# A minibinder against a TOTE system primase domain

The starting design was a 94-residue minibinder modelled against the TOTE conflict system archaeo-eukaryotic primase domain-containing protein from Aliarcobacter.

Target: MTLFELREKLQYLESQRINLDNEILQTKREIEKLSPFSKEQKIELFKSLFIGRYDVFAKYWISSDGLKKGYSPTTYTFKGSDYIPISNQIIQQHLQGKIRLGTYVVVNQTFVKFLVIDLDKTSFIEDSRAINKISHSLGLKPLIELSKSGNGIHIWYF

Starting design: QEFEFDDDFIVIRFLSLDERLAALAEMASSYGDNPDDLAEIIRKLIKELKKLSSKSENFRLILASLAKHLRIIKKSGDSNPKKRIFVFSSYPDS

Backbone model:
């Protein structure tokens, strides 16, 4: 096969990749149109599920040199205790990927909203089956979710 | 999409963010406002999982994580939010 023929094959393959990407994008748009939830409804669902304290939230940060990182409460003044309450705008920014949001799940010192267990090592299916059996023997019925990649399991308790 | 195994072992793979949010919201609402004390749930899980701790790295890691969470919950008697739990985030987009 000549250099010219290889270059022509590459151009063809690249054009097919672009067509496939466009079809994927169009299919995602069609799925969104059939979604039962508006953007506002998604924000309310996220709020109801994951937000513990409404009077404070945490944001992910990375130091300018990249060596330090973490989550800290968001305040009106630097290093203050004047916490900024959560808002739909902040949740929207998180869902858009503009910020990484953290929440404080212990409410009124006694209520914790949920527990999630992450299994991502070899044998995660068999191990999650064992945890499910233990959970049922304790009177619990967790939700068991395959991760997006398919290479792990999340177990949810509410 | 559901995968059903014996002993009521059902594993769900969500095909969209909307499906995931709906299922999690339904699960959360079925427990009502006042589930059993989560600290007690964690203690019971630790007790049972210790019997399995040598069988898999997953169990060892889960036990370490549960013990950490239990310690943080017990310290929640302090009012200082900086010393309280950050969620292990499982947000759909992160």
């Amino acid at each position: 096969m000549t250099l010219f023929e290889l270059r022509e094959k590459l151009q063809y393959l690249e054009s097919q990749r672009i067509n496939l990407d466009n079809e994927i994008l169009q299919t995602k748009r069609e799925i969104e149109k059939l979604s039962p939830f508006s953007k506002e409804q998604k924000i309310e669902l996220f709020k109801s599920l994951f937000i513990g304290r409404y009077d404070v939230f945490a944001k992910y940060w990375i130091s300018s040199d990249g060596l330090k990182k973490g989550y800290s409460p968001t305040t009106y003044t630097f290093k203050g205790s004047d916490y900024i309450p959560i808002s739909n705008q902040i949740i929207q920014q998180h869902l858009q990927g503009k910020i990484r949001l953290g929440t404080y799940v212990v409410v009124n010192q006694t209520f914790v909203k949920f527990l999630v267990i992450d299994l991502d090592k070899t044998s995660f299916i068999e191990d999650s089956r064992a945890i499910n059996k233990i959970s049922h023997s304790l009177g619990l019925k967790p939700l068991i979710e395959l991760s997006k990649s398919g290479n792990g399991i999340h177990i949810w308790y509410f | 999409q559901e995968f059903e195994f014996d002993d009521d072992f059902i594993v769900i793979r969500f095909l969209s963010l909307d499906e995931r949010l709906a299922a999690l919201a339904e699960m959360a609402s079925s427990y009502g406002d006042n589930p059993d004390d989560l600290a007690e749930i964690i203690r019971k899980l630790i007790k049972e999982l210790k019997k399995l701790s040598s069988k898999s790295e997953n169990f060892r890691l889960i036990l370490a994580s549960l013990a950490k969470h239990l310690r943080i919950i017990k310290k929640s008697g302090d009012s200082n939010p900086k010393k309280r739990i950050f969620v292990f985030s499982s947000y759909p987009d992160s």

The binder paired strands with the target in two places, through I12 with target I144 and L146, and through V87 with target T103. Its first helix lay across target F37, F50 and F158, while its second and third covered the surface around target L115, D127 and I131. All structures and binding effects here were computed, and none has been tested experimentally.

Each candidate was compared with the baseline, the best design up to that point. Substitutions always refer to the binder.

## 1. D18->F and N58->D

With D18->F and N58->D, the binder was predicted to bind far less tightly, and no reliable complex emerged. In the first helix, D18 had bonded to target S35 and K42, which phenylalanine cannot do. In the third, N58 had hydrogen-bonded to target D127 and the backbone of K121 and T122, where aspartate would probably be repelled. Either substitution could have been responsible.

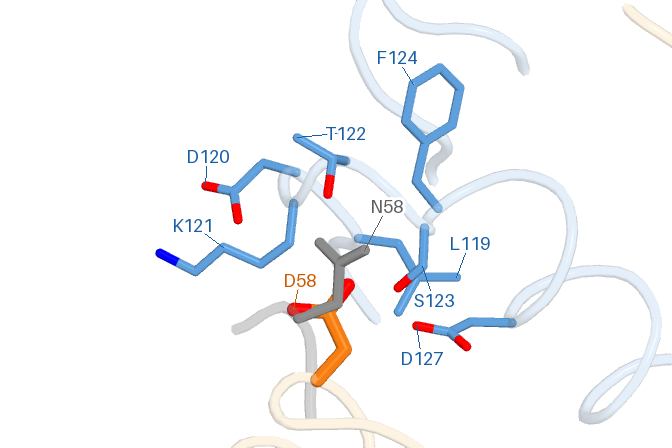
N58->D near target K121, T122 and D127, with the old side chain gray, the new one orange and target residues blue. Dashes in these pictures mark polar contacts in a single prediction; the text counts only contacts that most of the models share.

## 2. I12->L and A25->I

In the modelled complex, I12->L with A25->I was strongly affinity-reducing, leaving no trustworthy placement. Leucine favors strands less than isoleucine and may have weakened the pairing at position 12. In the first helix, isoleucine may have crowded target L49, where A25 had rested.

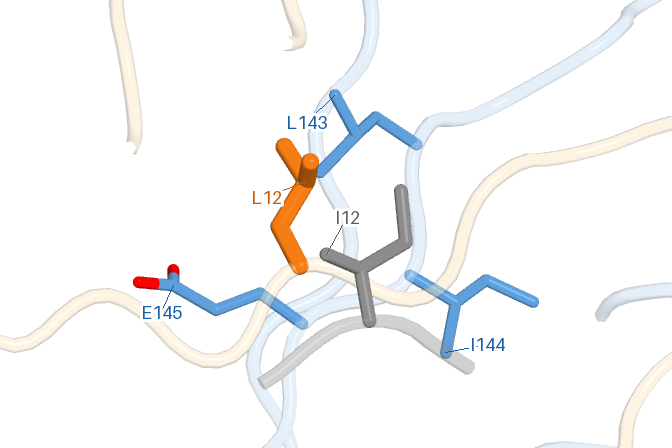
I12->L near target L143, I144 and E145, with the variant laid onto the earlier design's pose.

## 3. L45->V and S90->N

Swapping in L45->V and S90->N gave a weaker predicted binder. From the second helix, L45 had leaned against target Y157, but the shorter valine only grazed Y157 and L138. Loop residue S90 had lacked a steady partner, and asparagine merely brushed target G97. Binder Y91 also lost target F50.

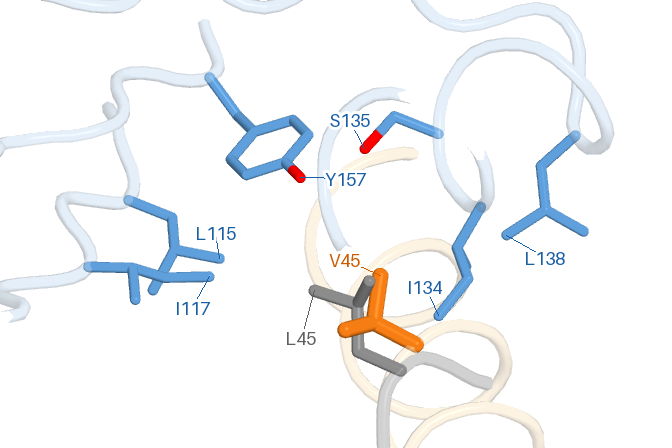
L45->V near target L138 and Y157.

## 4. L45->A

Against the target, L45->A was computed to perform far worse than the baseline, and the binder could not be placed reliably. Together with the valine result, this suggested that position 45 needed leucine's reach to fill the space beside target Y157.

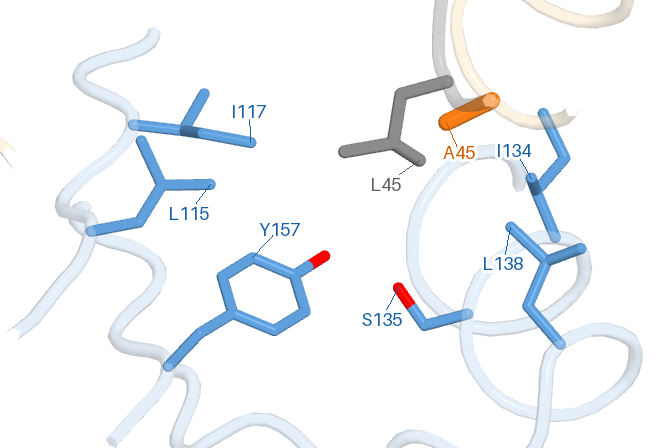
L45->A near target I134, L138 and Y157.

## 5. E48->A

For E48->A, the predicted binding verdict was neutral, and the baseline stood. Alanine kept this second-helix position in contact with target I134, so the carboxylate apparently contributed little.

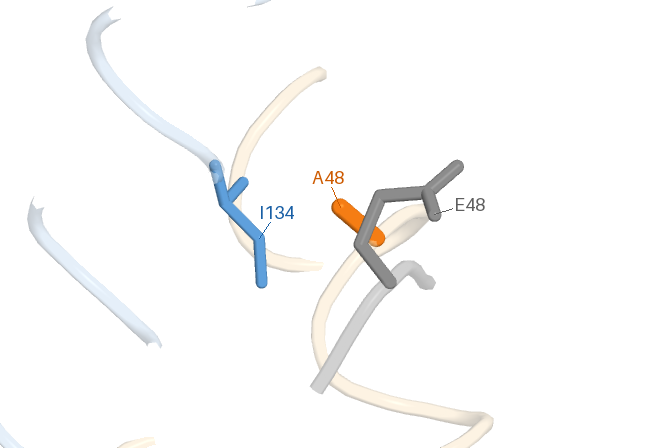
E48->A beside target I134.

## 6. I41->Y and F59->K

With I41->Y and F59->K, the binder was expected to bind less tightly. In the second helix, tyrosine kept the contact with target L140 and added L138 and Y157, although binder L45 lost Y157. In the third, F59 had covered target D127 and I131, whereas lysine found no steady partner despite the nearby acid. Either the lost ring or crowding by tyrosine could explain the decline.

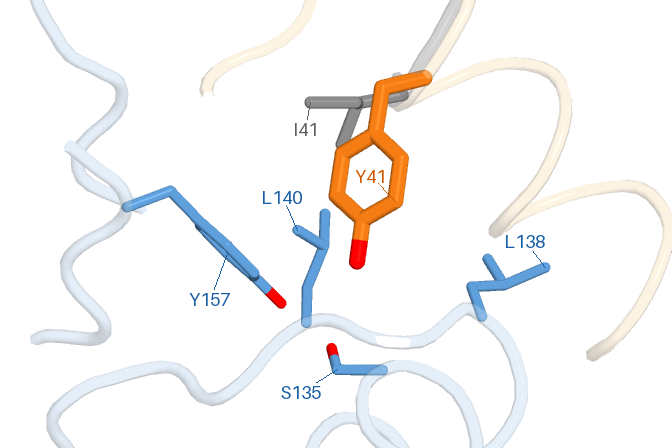
I41->Y near target L138, L140 and Y157.

## 7. F59->W

F59->W was predicted to reduce affinity sharply. Tryptophan kept target I131 but traded D127 for A130, while binder S56 lost its hydrogen bond to target D127 and binder E57 left target K121. New contacts formed elsewhere, but the larger ring probably disturbed the start of the third helix.

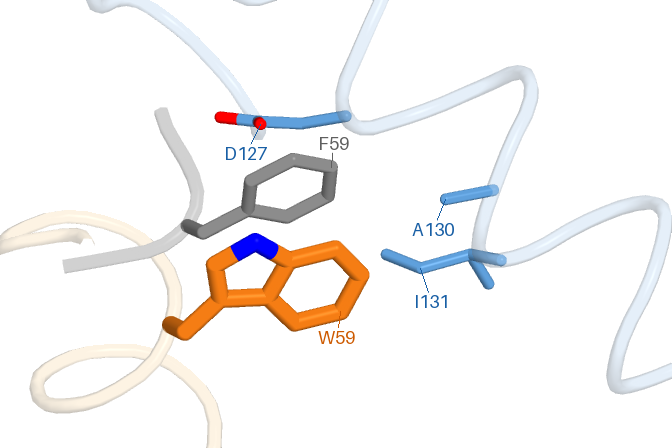
F59->W near target D127, A130 and I131.

## 8. R84->N and S89->I

Swapping in R84->N and S89->I produced a stronger predicted binder, which became the baseline. These loop positions flanked the binder's last strand. R84 had sat close to target R53, so asparagine plausibly relieved a repulsion, while only skimming target Y104 and V105. Isoleucine brushed target H94, where serine had made no lasting contact. Such light contacts did not establish which substitution helped.

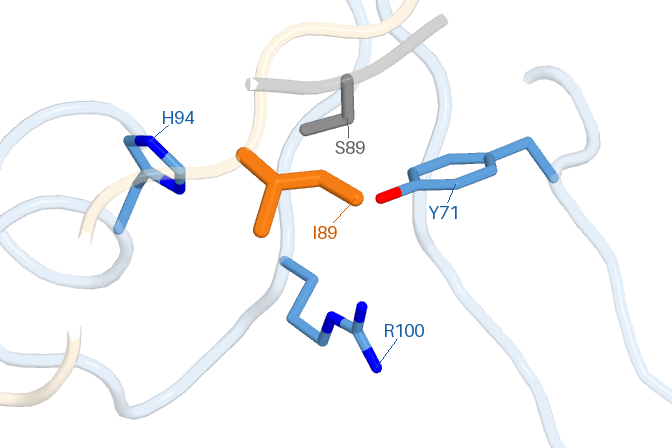
S89->I near target Y71, H94 and R100.

## 9. F59->D and F88->W

The F59->D, F88->W candidate performed far worse than the baseline in prediction, with no dependable pose. Aspartate would remove the ring covering target I131 and bring negative charge toward D127. In the last strand, F88 had only grazed target L101 and G102, and tryptophan may have been too bulky there.

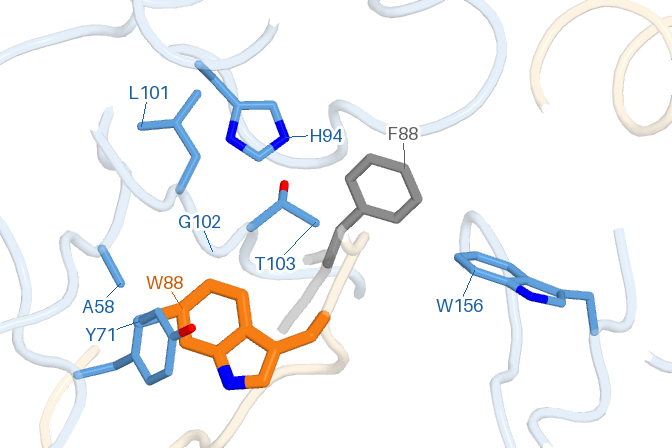
F88->W near target Y71, L101 and G102.

## 10. F86->M

For F86->M, the computed verdict was favorable, and methionine was carried forward. In the baseline, this last-strand phenylalanine had only skimmed target G102 and T103. Methionine settled against target A58, Y71, G102 and Y104, largely the site F86 had occupied in the starting model, perhaps because a flexible side chain fitted more easily.

In this new baseline, binder N84 also hydrogen-bonded to the backbone of target V106, and binder I89 nestled against target F46 and F50, with backbone bonds to H94 and L101.

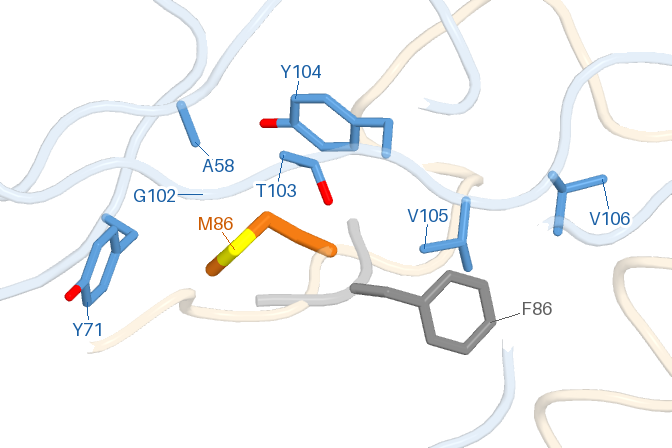
F86->M near target A58, Y71, G102 and Y104.

## 11. D6->W

With D6->W, the modelled binder held the target less tightly. Tryptophan in the first strand still lay against target R129 but gave up aspartate's salt bridge to it. Further along, binder V11, R13 and F14 each lost a contact, suggesting that the charge pair had helped position this segment.

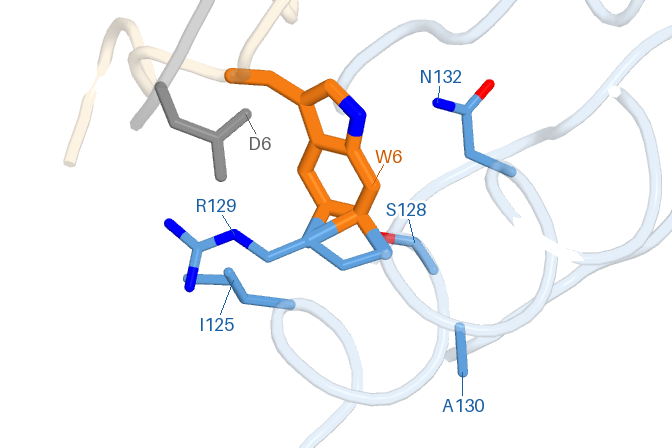
D6->W near target S128, R129 and N132, with the old binder laid onto the new pose.

## 12. S56->R

S56->R was predicted to be affinity-neutral and was not kept. In the loop before the third helix, a hydrogen bond to target D127 became a salt bridge, with added contact to E126. Ordering and desolvating the long side chain may have offset those gains.

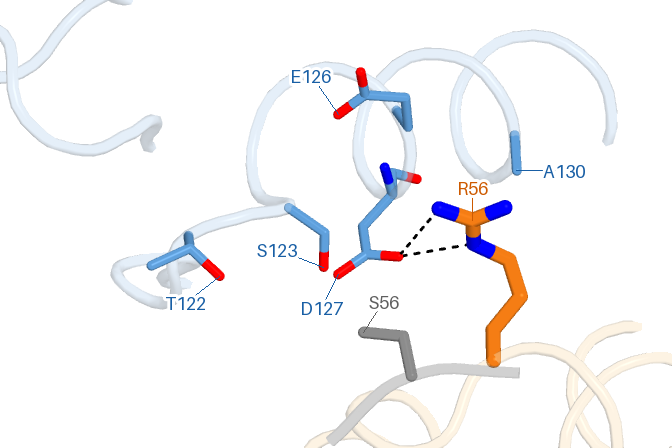
S56->R near target E126 and D127.

## 13. F9->V

Swapping in F9->V left a weaker binder in the model. From the second strand, F9 had spanned target S128, R129, N132 and I144, and valine held none of them, presumably being too short. Binder D8 also lost its backbone hydrogen bond to target N132.

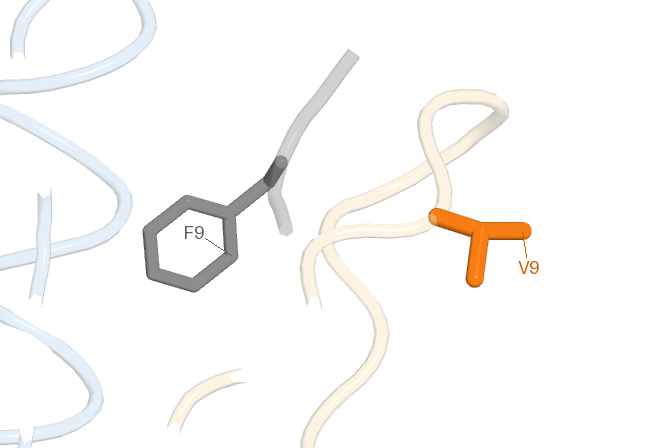
F9->V, with the old binder laid onto the new pose and no target residue close enough to draw.

## 14. N84->E and I85->V

The N84->E, I85->V candidate was computed to perform on par with the baseline, which stayed. Glutamate formed a salt bridge with target R53 but gave up the hydrogen bond to V106. Valine still touched target V105 but lost the backbone pairing with it and the contact with V106. Gains and losses may have cancelled.

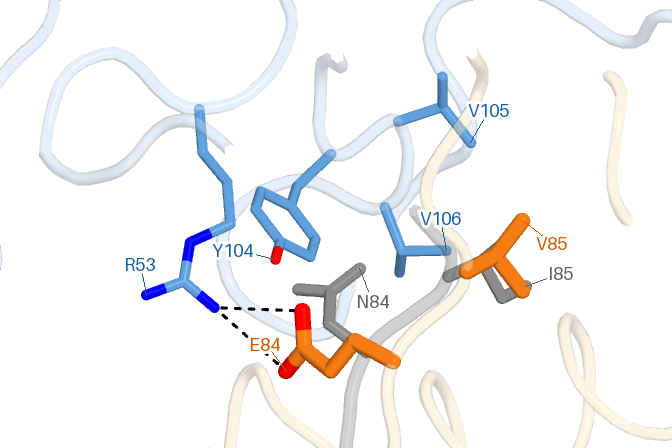
N84->E and I85->V near target R53, Y104, V105 and V106.

## 15. D18->M and I89->H

For D18->M with I89->H, the predicted verdict was strongly unfavorable. Methionine stayed against target F37 and K42 but lost the S35 hydrogen bond and K42 salt bridge. Histidine only brushed target H94, surrendering isoleucine's backbone bonds and its seat against target F46 and F50. Both losses looked costly, but neither was isolated.

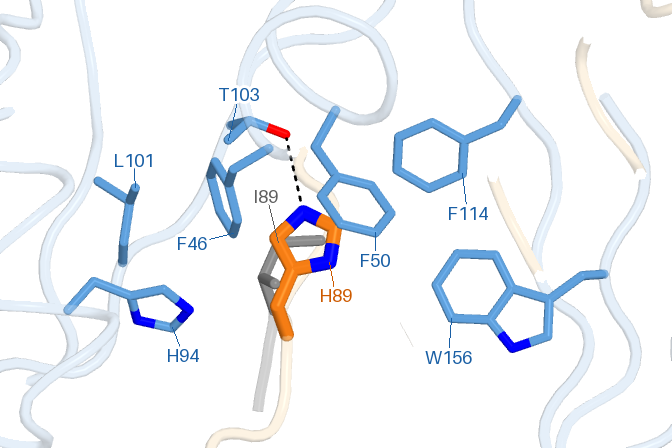
I89->H near target F46, F50, H94 and L101.

## 16. R13->E and N84->R

With R13->E and N84->R, predicted binding was far weaker, and no credible complex formed. In the second strand, R13 had lain along target L146 and donated a hydrogen bond to the K148 backbone, which glutamate cannot donate. Arginine at 84 probably restored the repulsion with target R53, though the starting design had docked despite it.

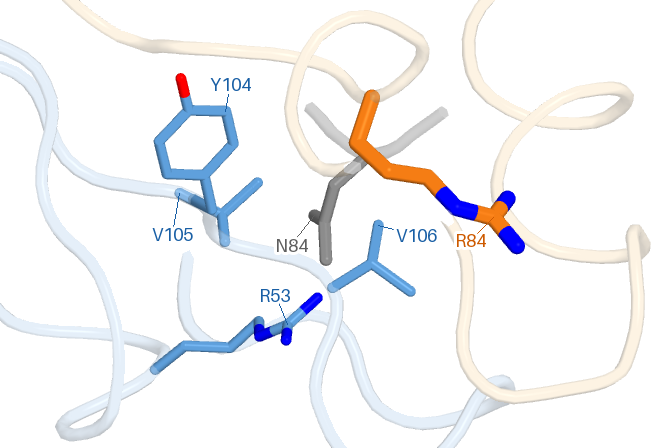
N84->R near target R53, Y104 and V106.

## 17. R13->K

R13->K was affinity-neutral in the model, so the baseline remained. Lysine stayed against target L146 without the hydrogen bond to K148. That bond seemed dispensable when a long, positive side chain was retained.

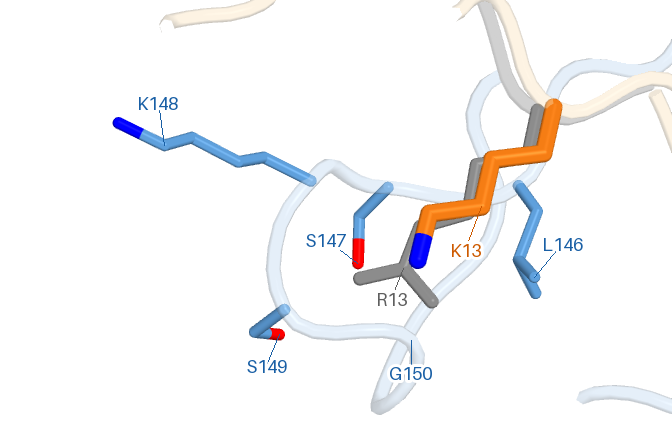
R13->K near target L146 and K148.

## The final design

The best design was candidate 10, carrying R84->N, F86->M and S89->I. It was predicted to bind far better than the start, with a confidently modelled interface.

Final design: QEFEFDDDFIVIRFLSLDERLAALAEMASSYGDNPDDLAEIIRKLIKELKKLSSKSENFRLILASLAKHLRIIKKSGDSNPKKNIMVFISYPDS

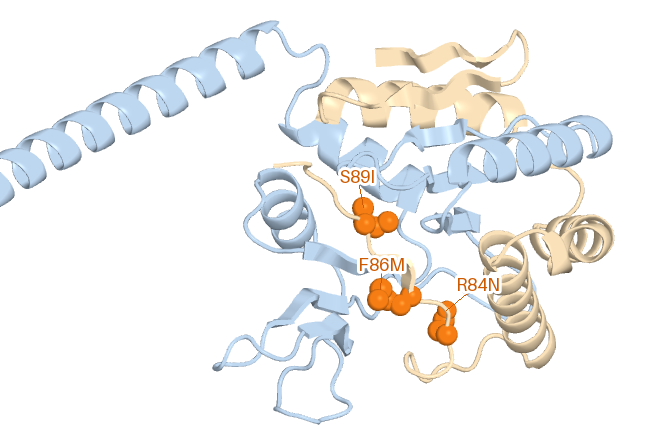
The final complex, with the target pale blue, the binder pale orange and the side chains that differ from the start as orange spheres.

## What the target wants

The predictions favored strand pairing at two sites, through binder I12 and through I85, V87 and I89, supported by closely fitted hydrophobic side chains. Single substitutions gave the clearest preferences: phenylalanine at binder position 9 against target S128, R129, N132 and I144, leucine at 45 against target Y157, phenylalanine at 59 over target I131, and methionine at 86 against target Y71 and Y104. Aspartate at 6, facing target R129, was preferred to tryptophan.

Paired substitutions suggested, less firmly, keeping aspartate at 18 for target K42, asparagine at 58 for target D127, and isoleucine at 89 against target F46 and F50. Position 84, near target R53, appeared to suit a neutral polar or acidic residue. Lysine at 13, alanine at 48 and arginine at 56 were tolerated without predicted benefit.

The models argued against shrinking positions 9 or 45, enlarging or charging 59, and placing a positive charge at 84. New salt bridges came with no net gain in the candidates that formed them.